The target is a PAS domain-containing protein from an Anaerolineae bacterium.

Target sequence (residues cited without a prefix): MTHKADLLTSFFDNADAVMYMKDGQGHFIMVNRRAAELAGLSQEELVGKTSYDLVPKDEADRVSAVDQKVRETRAPLNFKDKLTLPSGEVTLLDHKFPVSIDGYPNAIGGIAIVISE

Starting antibody Fv (heavy chain H: and light chain L:, each numbered sequentially): VH: EVQLQESGPSLVKPSQTLSLTCSVTGDTEKVQLLSWIRKFPGNKLEYMGYILYSGVTLYHPSLKSRISITRDTSKNQYYLQLNSVTTEDTATYYCASGALKVWGAGTTVTVSS VL: DIVLTQSPATLSVTPGDSVSLSCRASQSVDYFLHWYQQKSHESPRLLIKYASTLLSGIPSRFSGSGSGTDFTLSINSVETEDFGMYFCQQSDKAPATFGGGTKLEIK

A model of the two together, with the target as the first chain:
């Protein structure tokens, strides 16, 4: 168990893709190092934040609407978006999907590829 | 682009509150995190804290009891308040954005009686 | 707080020399380490972000390497415009901290 957890953590934090999980209210509950890099915050600082802390309201509203679509349909989707992050503008191809985790109803996960920055 | 400019008093007496303004021009909507940094005599830099677009702040623990970072988005201005200053607060103060990519010109504040 | 120790404190060189500046962290900061240049009477300028990524507009003679606790800024063939102060800064653990700087000066 400890060894498997170490392997998964290493995979998560060394991936060149942005990876995250959000609770049902849009708070980041888990983020990898690449996500922190794009957000311009440490992983520690990013946990508990929402899109409204990181991007302008119109962008955060769009992200939240897509997240809500995933929750309502209970199906994954791909979403391409341009975001104005604290570290700068990025274009992401984000694959969002529902996640079933004890203690986090309506959680979603995401894996995103940076297309341009 | 984004441009930043600090303004405020150059001389403050001990025990007073230091108040500085960072004015943002250009692509003001791109400022999602605004940081304050100071440089002491002797070339030592200290990251004082930041404010996110949401208003959420983070302060250096050594300053937490004395510092306040606020903003007025309608004026595109950000504010630093540092209470109960001493001569050790003498420094050049900078605001910066874009994960410290864009810096203001800096403003030098001397704390002296 | 994570302490960043830069060495040497002063580096005197002739234009054309190649140099390496060291930054050592008191604990791992992964690749969340950045390099700044500050010339007299100027604001700091970000040169390298995330250990090795050169910012647009910065000459290719600058490069960065390292991860964890040991980081290096390299300048191949120093030019007269490169003299000034160099600082490292970590953003892995709050609060963000800066190194004490290395002064690059003409011999």
């Amino acid at each position: 168990m400890t060894h498997k957890a170490d392997l998964l953590t290493s995979f998560f934090d060394n991936a060149d893709a942005v990876m995250y999980m959000k609770d049902g209210q849009g708070h980041f509950i888990m983020v990898n190092r690449r996500a922190a890099e794009l957000a311009g915050l440490s992983q520690e600082e990013l946990v508990g934040k929402t899109s409204y802390d990181l991007v302008p309201k119109d962008e955060a509203d769009r992200v939240s609407a897509v997240d809500q679509k995933v929750r309502e349909t209970r199906a994954p989707l791909n979403f391409k978006d341009k975001l104005t992050l604290p570290s700068g503008e990025v274009t992401l191809l984000d694959h969002k999907f529902p996640v079933s985790i004890d203690g986090y109803p309506n959680a979603i996960g995401g894996i995103a590829i940076v297309i341009s920055e | 682009e984004v441009q930043l400019q600090e303004s405020g008093p150059s001389l403050v007496k001990p025990s007073q509150t230091l108040s500085l303004t960072c004015s943002v021009t250009g692509d003001t909507e791109k400022v999602q995190l605004l940081s304050w940094i100071r440089k002491f005599p002797g070339n030592k830099l200290e990251y004082m804290g930041y404010i996110l677009y949401s208003g959420v702040t983070l302060y250096h623990p050594s300053l937490k009891s004395r510092i306040s970072i606020t903003r007025d988005t309608s004026k595109n201005q950000y504010y630093l308040q540092l209470n109960s200053v001493t001569t050790e607060d003498t420094a050049t103060y900078y605001c910066a954005s874009g994960a410290l990519k864009v810096w203001g010109a800096g403003t030098t504040v001397t704390v002296s009686s | 707080d994570i302490v960043l120790t830069q060495s040497p404190a002063t580096l005197s060189v002739t234009p054309g020399d190649s140099v390496s500046l060291s930054c050592r962290a008191s604990q791992s900061v992964d690749y969340f380490l950045h390099w700044y240049q500050q010339k007299s009477h100027e604001s700091p300028r970000l040169l390298i972000k995330y250990a090795s990524t050169l910012l647009s507009g910065i000459p290719s003679r600058f490069s960065g390497s390292g991860s964890g606790t040991d980081f290096t800024l390299s300048i191949n063939s120093v030019e007269t415009e490169d003299f000034g102060m160099y600082f490292c800064q970590q953003s892995d653990k709050a609060p963000a901290t800066f190194g004490g700087g290395t002064k690059l000066e003409i011999k």

All structures and binding effects described here are computed, not measured.

Problem: H:Gly98 in CDR-H3 lies at the edge of the target's Pro86 and Ser87. What does H:Gly98 to Ser do?

Solution: Predicted binding is improved, and this variant becomes the running best. Serine only grazes Pro86, so contacts do not explain the gain. It may steady the loop, being less flexible than glycine.

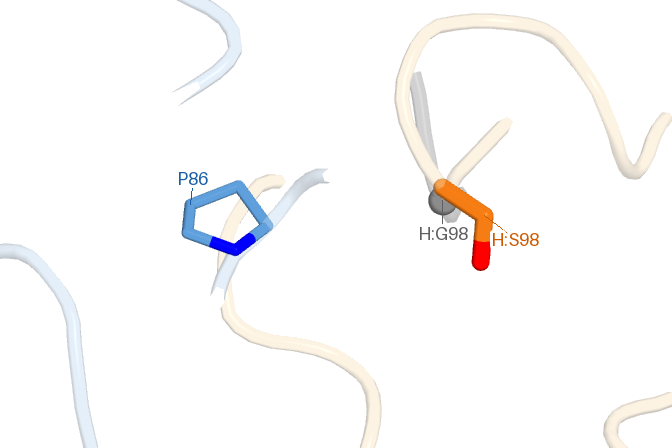
H:Gly98 to Ser beside Pro86, with the old side chain in gray, the new in orange and target residues in blue. Throughout, dashed lines are the polar contacts of just the one model drawn; only those that persist from model to model count as bonds in the text.

Problem: H:Tyr53 in CDR-H2 has no consistent contact with the target. How does H:Tyr53 to His fare?

Solution: The predicted effect is strongly negative, and the edit is dropped. The variant cannot be placed reliably on the target, so the cause is unclear.

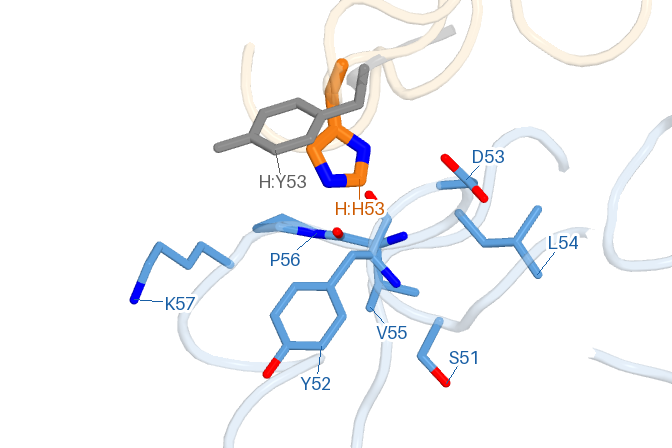
H:Tyr53 to His near the target stretch from Ser51 to Lys57.

Problem: L:Lys93 in CDR-L3 brushes Glu44. What follows from L:Lys93 to Gln?

Solution: Predicted binding is greatly reduced, so lysine stays. The modelled position of this variant is uncertain. Losing a positive charge near the acidic Glu44 may matter, even with so little direct contact.

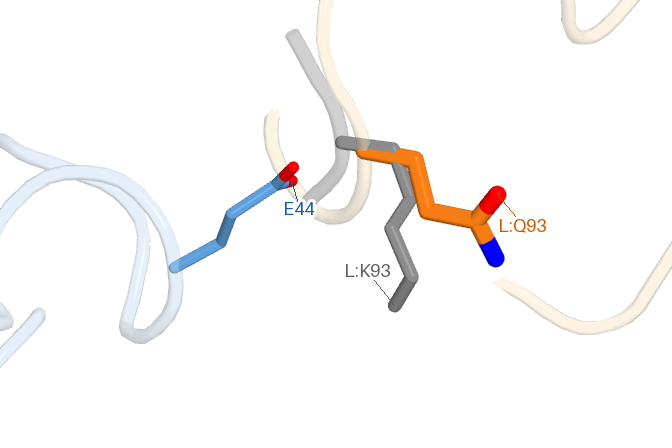
L:Lys93 to Gln near Glu44, with the variant overlaid on the earlier design's pose.

Problem: L:Tyr50 in CDR-L2 rests against Glu37 and hydrogen-bonds to its backbone. What happens with L:Tyr50 to Thr?

Solution: The predicted effect is large and negative, and tyrosine is retained. Threonine still touches and hydrogen-bonds to Glu37, but L:Tyr31 loses its hydrogen bond to that residue and L:Ala94 loses contact with Glu45. The long aromatic side chain probably helps seat the whole light chain.

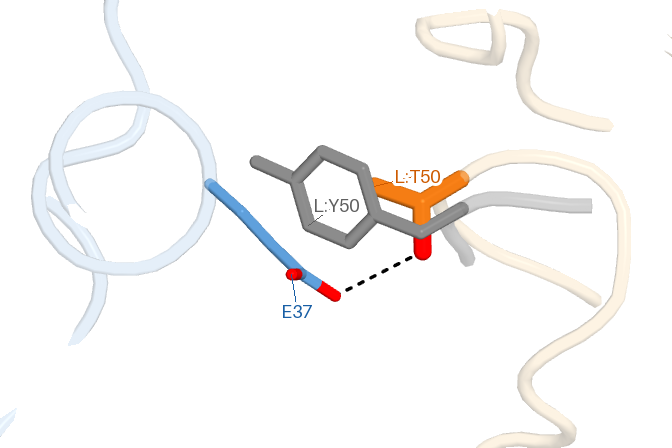
L:Tyr50 to Thr beside Glu37.

Problem: L:Asp92 in CDR-L3 makes glancing contact with Ser42. What is the effect of L:Asp92 to Thr?

Solution: Predicted binding is improved, and the edit joins the running best. Contact with Ser42 remains marginal. A plausible reason is the removal of a negative charge facing a region that includes Glu44 and Glu45.

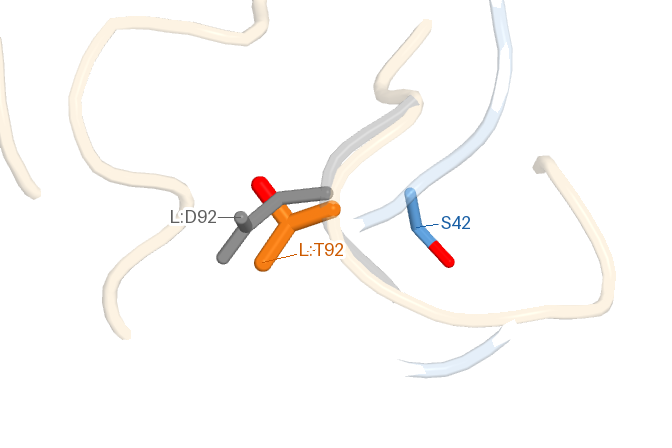
L:Asp92 to Thr beside Ser42.

Problem: H:Ser54 in CDR-H2 sits against Asp53 and hydrogen-bonds to it. How does H:Ser54 to Asn compare?

Solution: Predicted binding is sharply reduced, and serine stays. No dependable placement emerges for the variant. Asparagine can also donate hydrogen bonds, but it may be too long to reproduce the close fit of serine's hydroxyl to the aspartate.

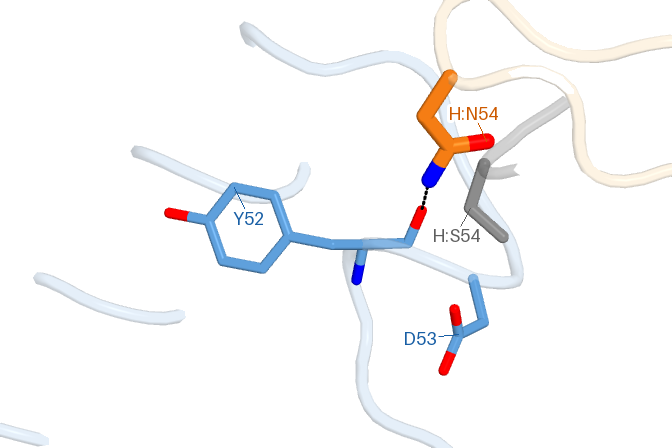
H:Ser54 to Asn near Tyr52 and Asp53.

Problem: H:Ser98 lightly touches Pro86. What does H:Ser98 to Ile bring?

Solution: The predicted effect is negative, so the running best keeps serine. Isoleucine finds no lasting contact. Elsewhere, the salt bridge from H:Lys30 to Glu89 disappears, as does the packing of L:Tyr31 and L:Phe32 against Glu37. A branched hydrophobic side chain here may shift how the antibody sits.

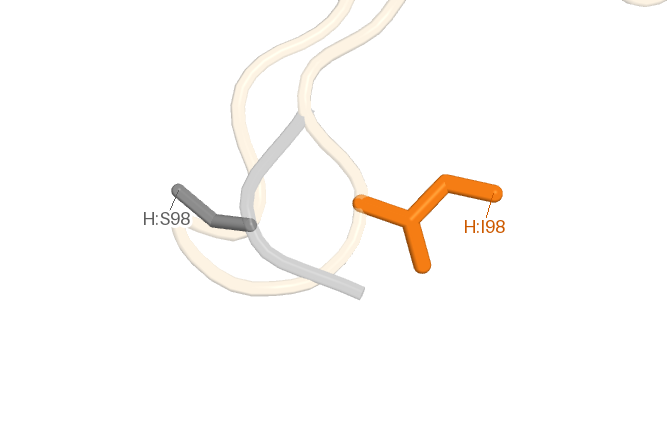
H:Ser98 to Ile, with the old binder overlaid on the new pose and no target residue close enough to draw.

Problem: H:Gln32 in CDR-H1 lies against Val55, Pro56, Leu85 and Pro86. What comes of H:Gln32 to Ile?

Solution: The predicted effect is positive, giving a new running best. Isoleucine contacts Leu54, Pro56, Thr84, Leu85 and Pro86, and H:Tyr53 now reaches Pro56. This largely nonpolar patch probably suits a hydrocarbon side chain better than glutamine's polar amide.

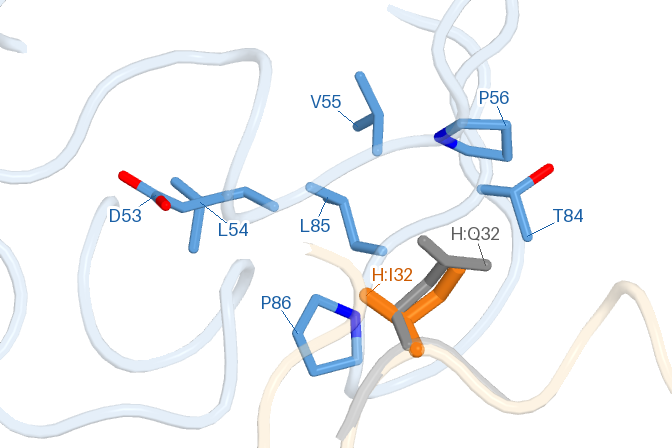
H:Gln32 to Ile among Leu54, Val55, Pro56, Thr84, Leu85 and Pro86.

Problem: H:Tyr53 now leans on Pro56. What does H:Tyr53 to Lys do?

Solution: Predicted binding is essentially unchanged, and the edit is not adopted. Lysine also lies against Pro56, which suggests that its aliphatic stem can stand in for the ring.

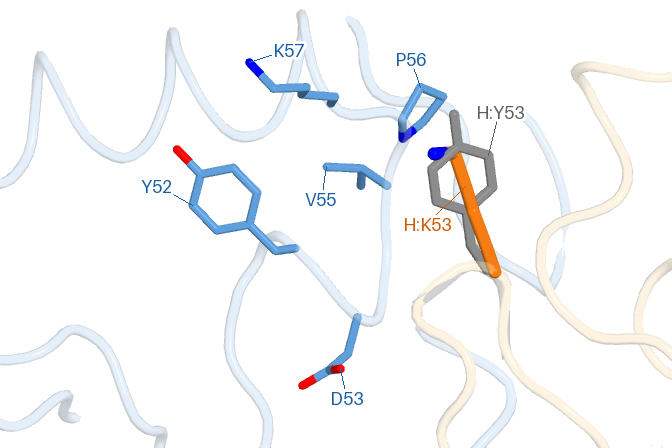
H:Tyr53 to Lys near Tyr52, Asp53, Val55, Pro56 and Lys57.

Problem: L:Ser91 in CDR-L3 is just within reach of Ser42. How does L:Ser91 to Asp fare?

Solution: Predicted binding is reduced, so serine remains. Aspartate has the same faint contact with Ser42. Together with the result at L:92, this suggests that negative charge on this loop is unwelcome near the target's glutamates.

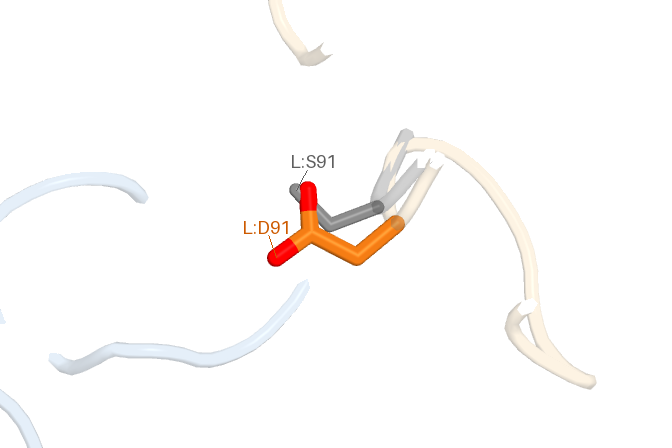
L:Ser91 to Asp, with no target residue close enough to draw.

Problem: H:Leu33 in CDR-H1 contacts Leu41 and Pro86. What happens with H:Leu33 to Gly?

Solution: The predicted effect is strongly negative, and leucine is kept. Glycine makes no steady contact, and H:Ile32 loses Leu54, although H:Leu52 picks up Leu41. Removing the side chain probably leaves a gap in the hydrophobic center of the interface.

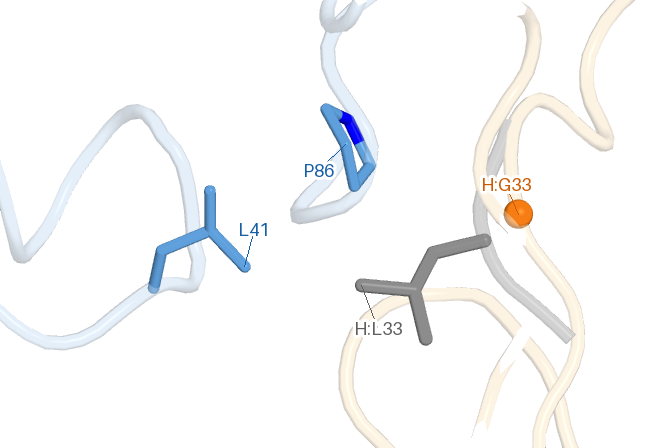
H:Leu33 to Gly near Leu41 and Pro86.

Problem: H:Ser98 still only skims Pro86. What is the effect of H:Ser98 to Asn?

Solution: The predicted effect is neutral, and serine stays. Asparagine adds a hydrogen bond to the backbone of Gly88, perhaps offset by the cost of burying its amide. Small polar residues seem to suit this position better than isoleucine.

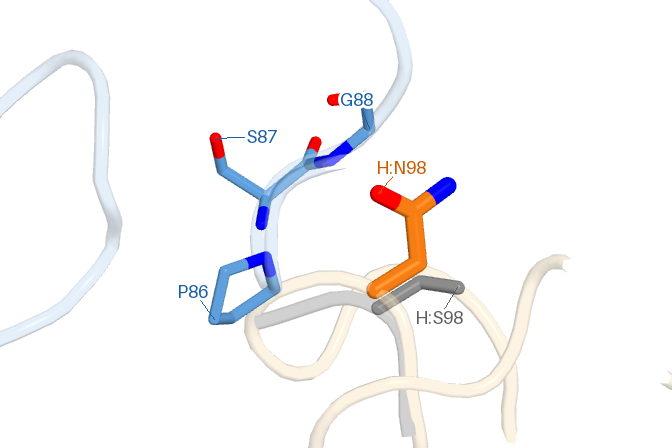
H:Ser98 to Asn near Pro86, Ser87 and Gly88.

Problem: H:Leu52 in CDR-H2 rests against Lys49. What follows from H:Leu52 to Phe?

Solution: Predicted binding is reduced, and the edit is discarded. Phenylalanine reaches Leu41 and Leu54 as well as Lys49, and H:Lys101 gains a hydrogen bond to the Ser87 backbone. However, H:Tyr50 loses Leu41 and H:Tyr53 loses Pro56, so the ring appears to win its contacts by displacing its neighbors.

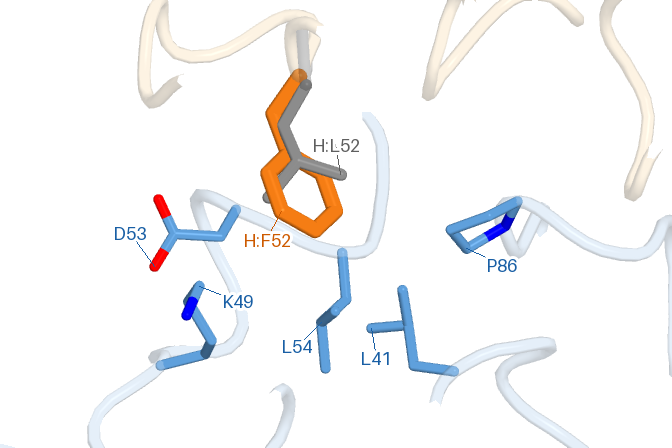
H:Leu52 to Phe among Leu41, Lys49, Asp53, Leu54 and Pro86.

Problem: H:Ser54 holds its hydrogen bond to Asp53. What does H:Ser54 to Tyr do?

Solution: Predicted binding is greatly reduced, so serine is retained. Tyrosine abandons Asp53 and lies against Tyr52 and Lys57, while H:Lys101 gains a hydrogen bond to the Ser87 backbone. With both larger replacements faring poorly, the site likely needs a short hydrogen-bond donor.

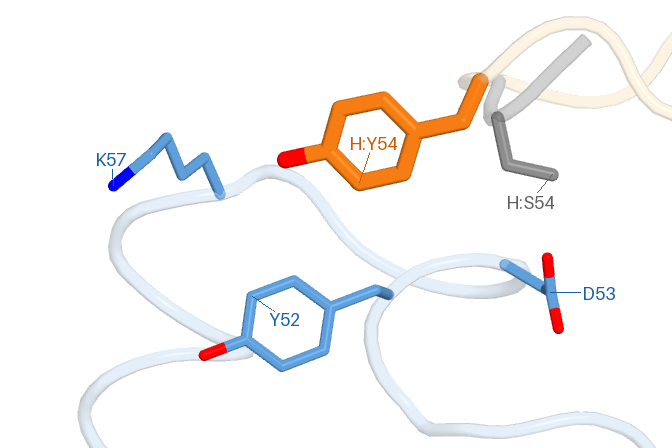
H:Ser54 to Tyr near Tyr52, Asp53 and Lys57.

Problem: H:Leu58 in CDR-H2 lies against Glu45. How does H:Leu58 to His compare?

Solution: Predicted binding is about unchanged, and leucine stays. Histidine only brushes Glu45, suggesting that close packing here contributes little.

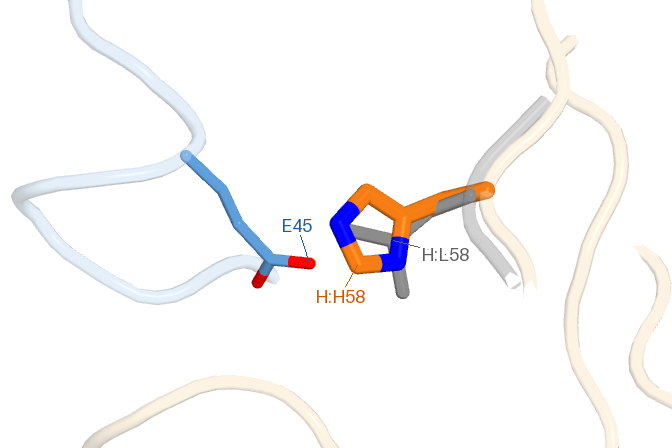
H:Leu58 to His beside Glu45.

Problem: H:Tyr53 contacts Pro56 in the running best, which has gained L:Thr92 and H:Ile32 since histidine was tried here. What does H:Tyr53 to His do in this setting?

Solution: The predicted effect is positive, and the edit is carried forward. Histidine keeps the Pro56 contact and hydrogen-bonds to the backbones of Tyr52 and Val55, which neither tyrosine nor lysine does. Since the same edit was strongly unfavorable earlier, context matters. H:Ile32, which brought this position against Pro56, probably sets up those bonds, though no variant separates its role from that of L:Thr92.

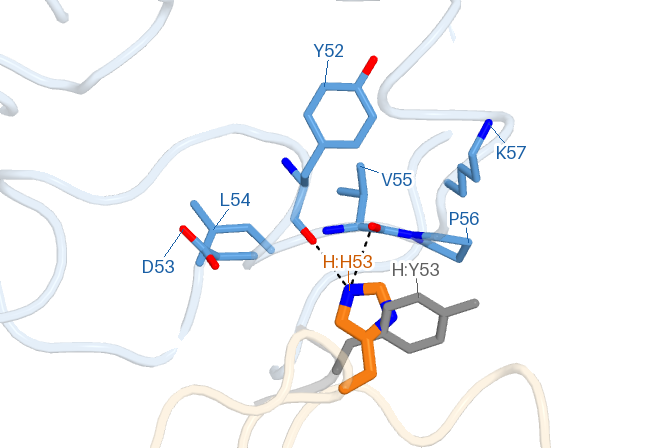
H:Tyr53 to His near the target stretch from Tyr52 to Lys57.

Problem: H:Ala99 in CDR-H3 touches Ser87 and forms a backbone-to-backbone hydrogen bond with Pro86. What comes of H:Ala99 to Gly?

Solution: The predicted effect is neutral, so alanine remains. Glycine loses the Ser87 contact but preserves the backbone bond, which suggests that the methyl group adds little.

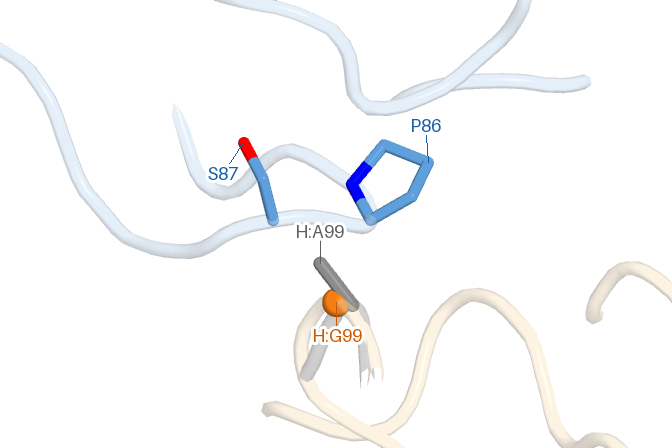
H:Ala99 to Gly beside Pro86 and Ser87.

The best design overall combines H:Gly98 to Ser, L:Asp92 to Thr, H:Gln32 to Ile and H:Tyr53 to His. Its predicted binding is greatly improved over the start, and its interface is modelled with confidence.

Final sequence: VH: EVQLQESGPSLVKPSQTLSLTCSVTGDTEKVILLSWIRKFPGNKLEYMGYILHSGVTLYHPSLKSRISITRDTSKNQYYLQLNSVTTEDTATYYCASSALKVWGAGTTVTVSS VL: DIVLTQSPATLSVTPGDSVSLSCRASQSVDYFLHWYQQKSHESPRLLIKYASTLLSGIPSRFSGSGSGTDFTLSINSVETEDFGMYFCQQSTKAPATFGGGTKLEIK

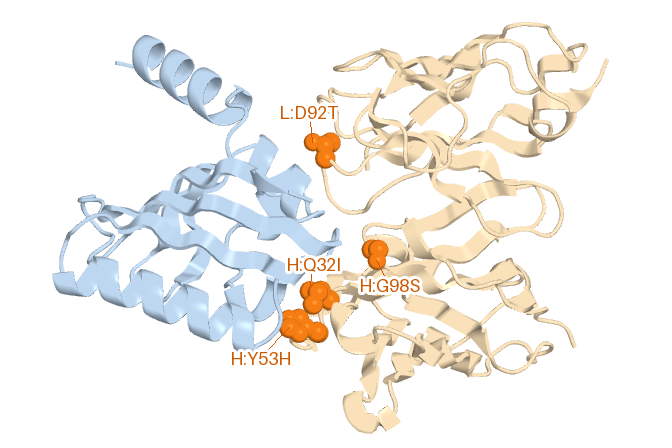
The final complex, with the target in pale blue, the binder in pale orange and side chains that differ from the start as orange spheres.

For this target, the predictions favor a hydrophobic center, with H:Ile32 and H:Leu33 covering Leu41, Leu54, Pro56, Leu85 and Pro86. Beside it they favor precise hydrogen bonds: a small serine at H:54 for Asp53 and, with H:Ile32 and L:Thr92 present, histidine at H:53 for the Tyr52 and Val55 backbones. On the light chain they favor tyrosine at L:50 against Glu37, lysine at L:93 near Glu44, and uncharged residues at L:91 and L:92. H:98 does best small and polar, while H:58 and H:99 tolerate the changes tried.

The modelled interface also includes salt bridges from H:Lys30 to Glu89 and from L:Asp30 to Arg33, and aromatic contacts from H:Tyr50, L:Tyr31 and L:Phe32, though none of these positions is tested directly. The predictions argue against shrinking H:33 or L:50, enlarging H:52 or H:54, putting a branched hydrophobic residue at H:98, and making CDR-L3 more negative.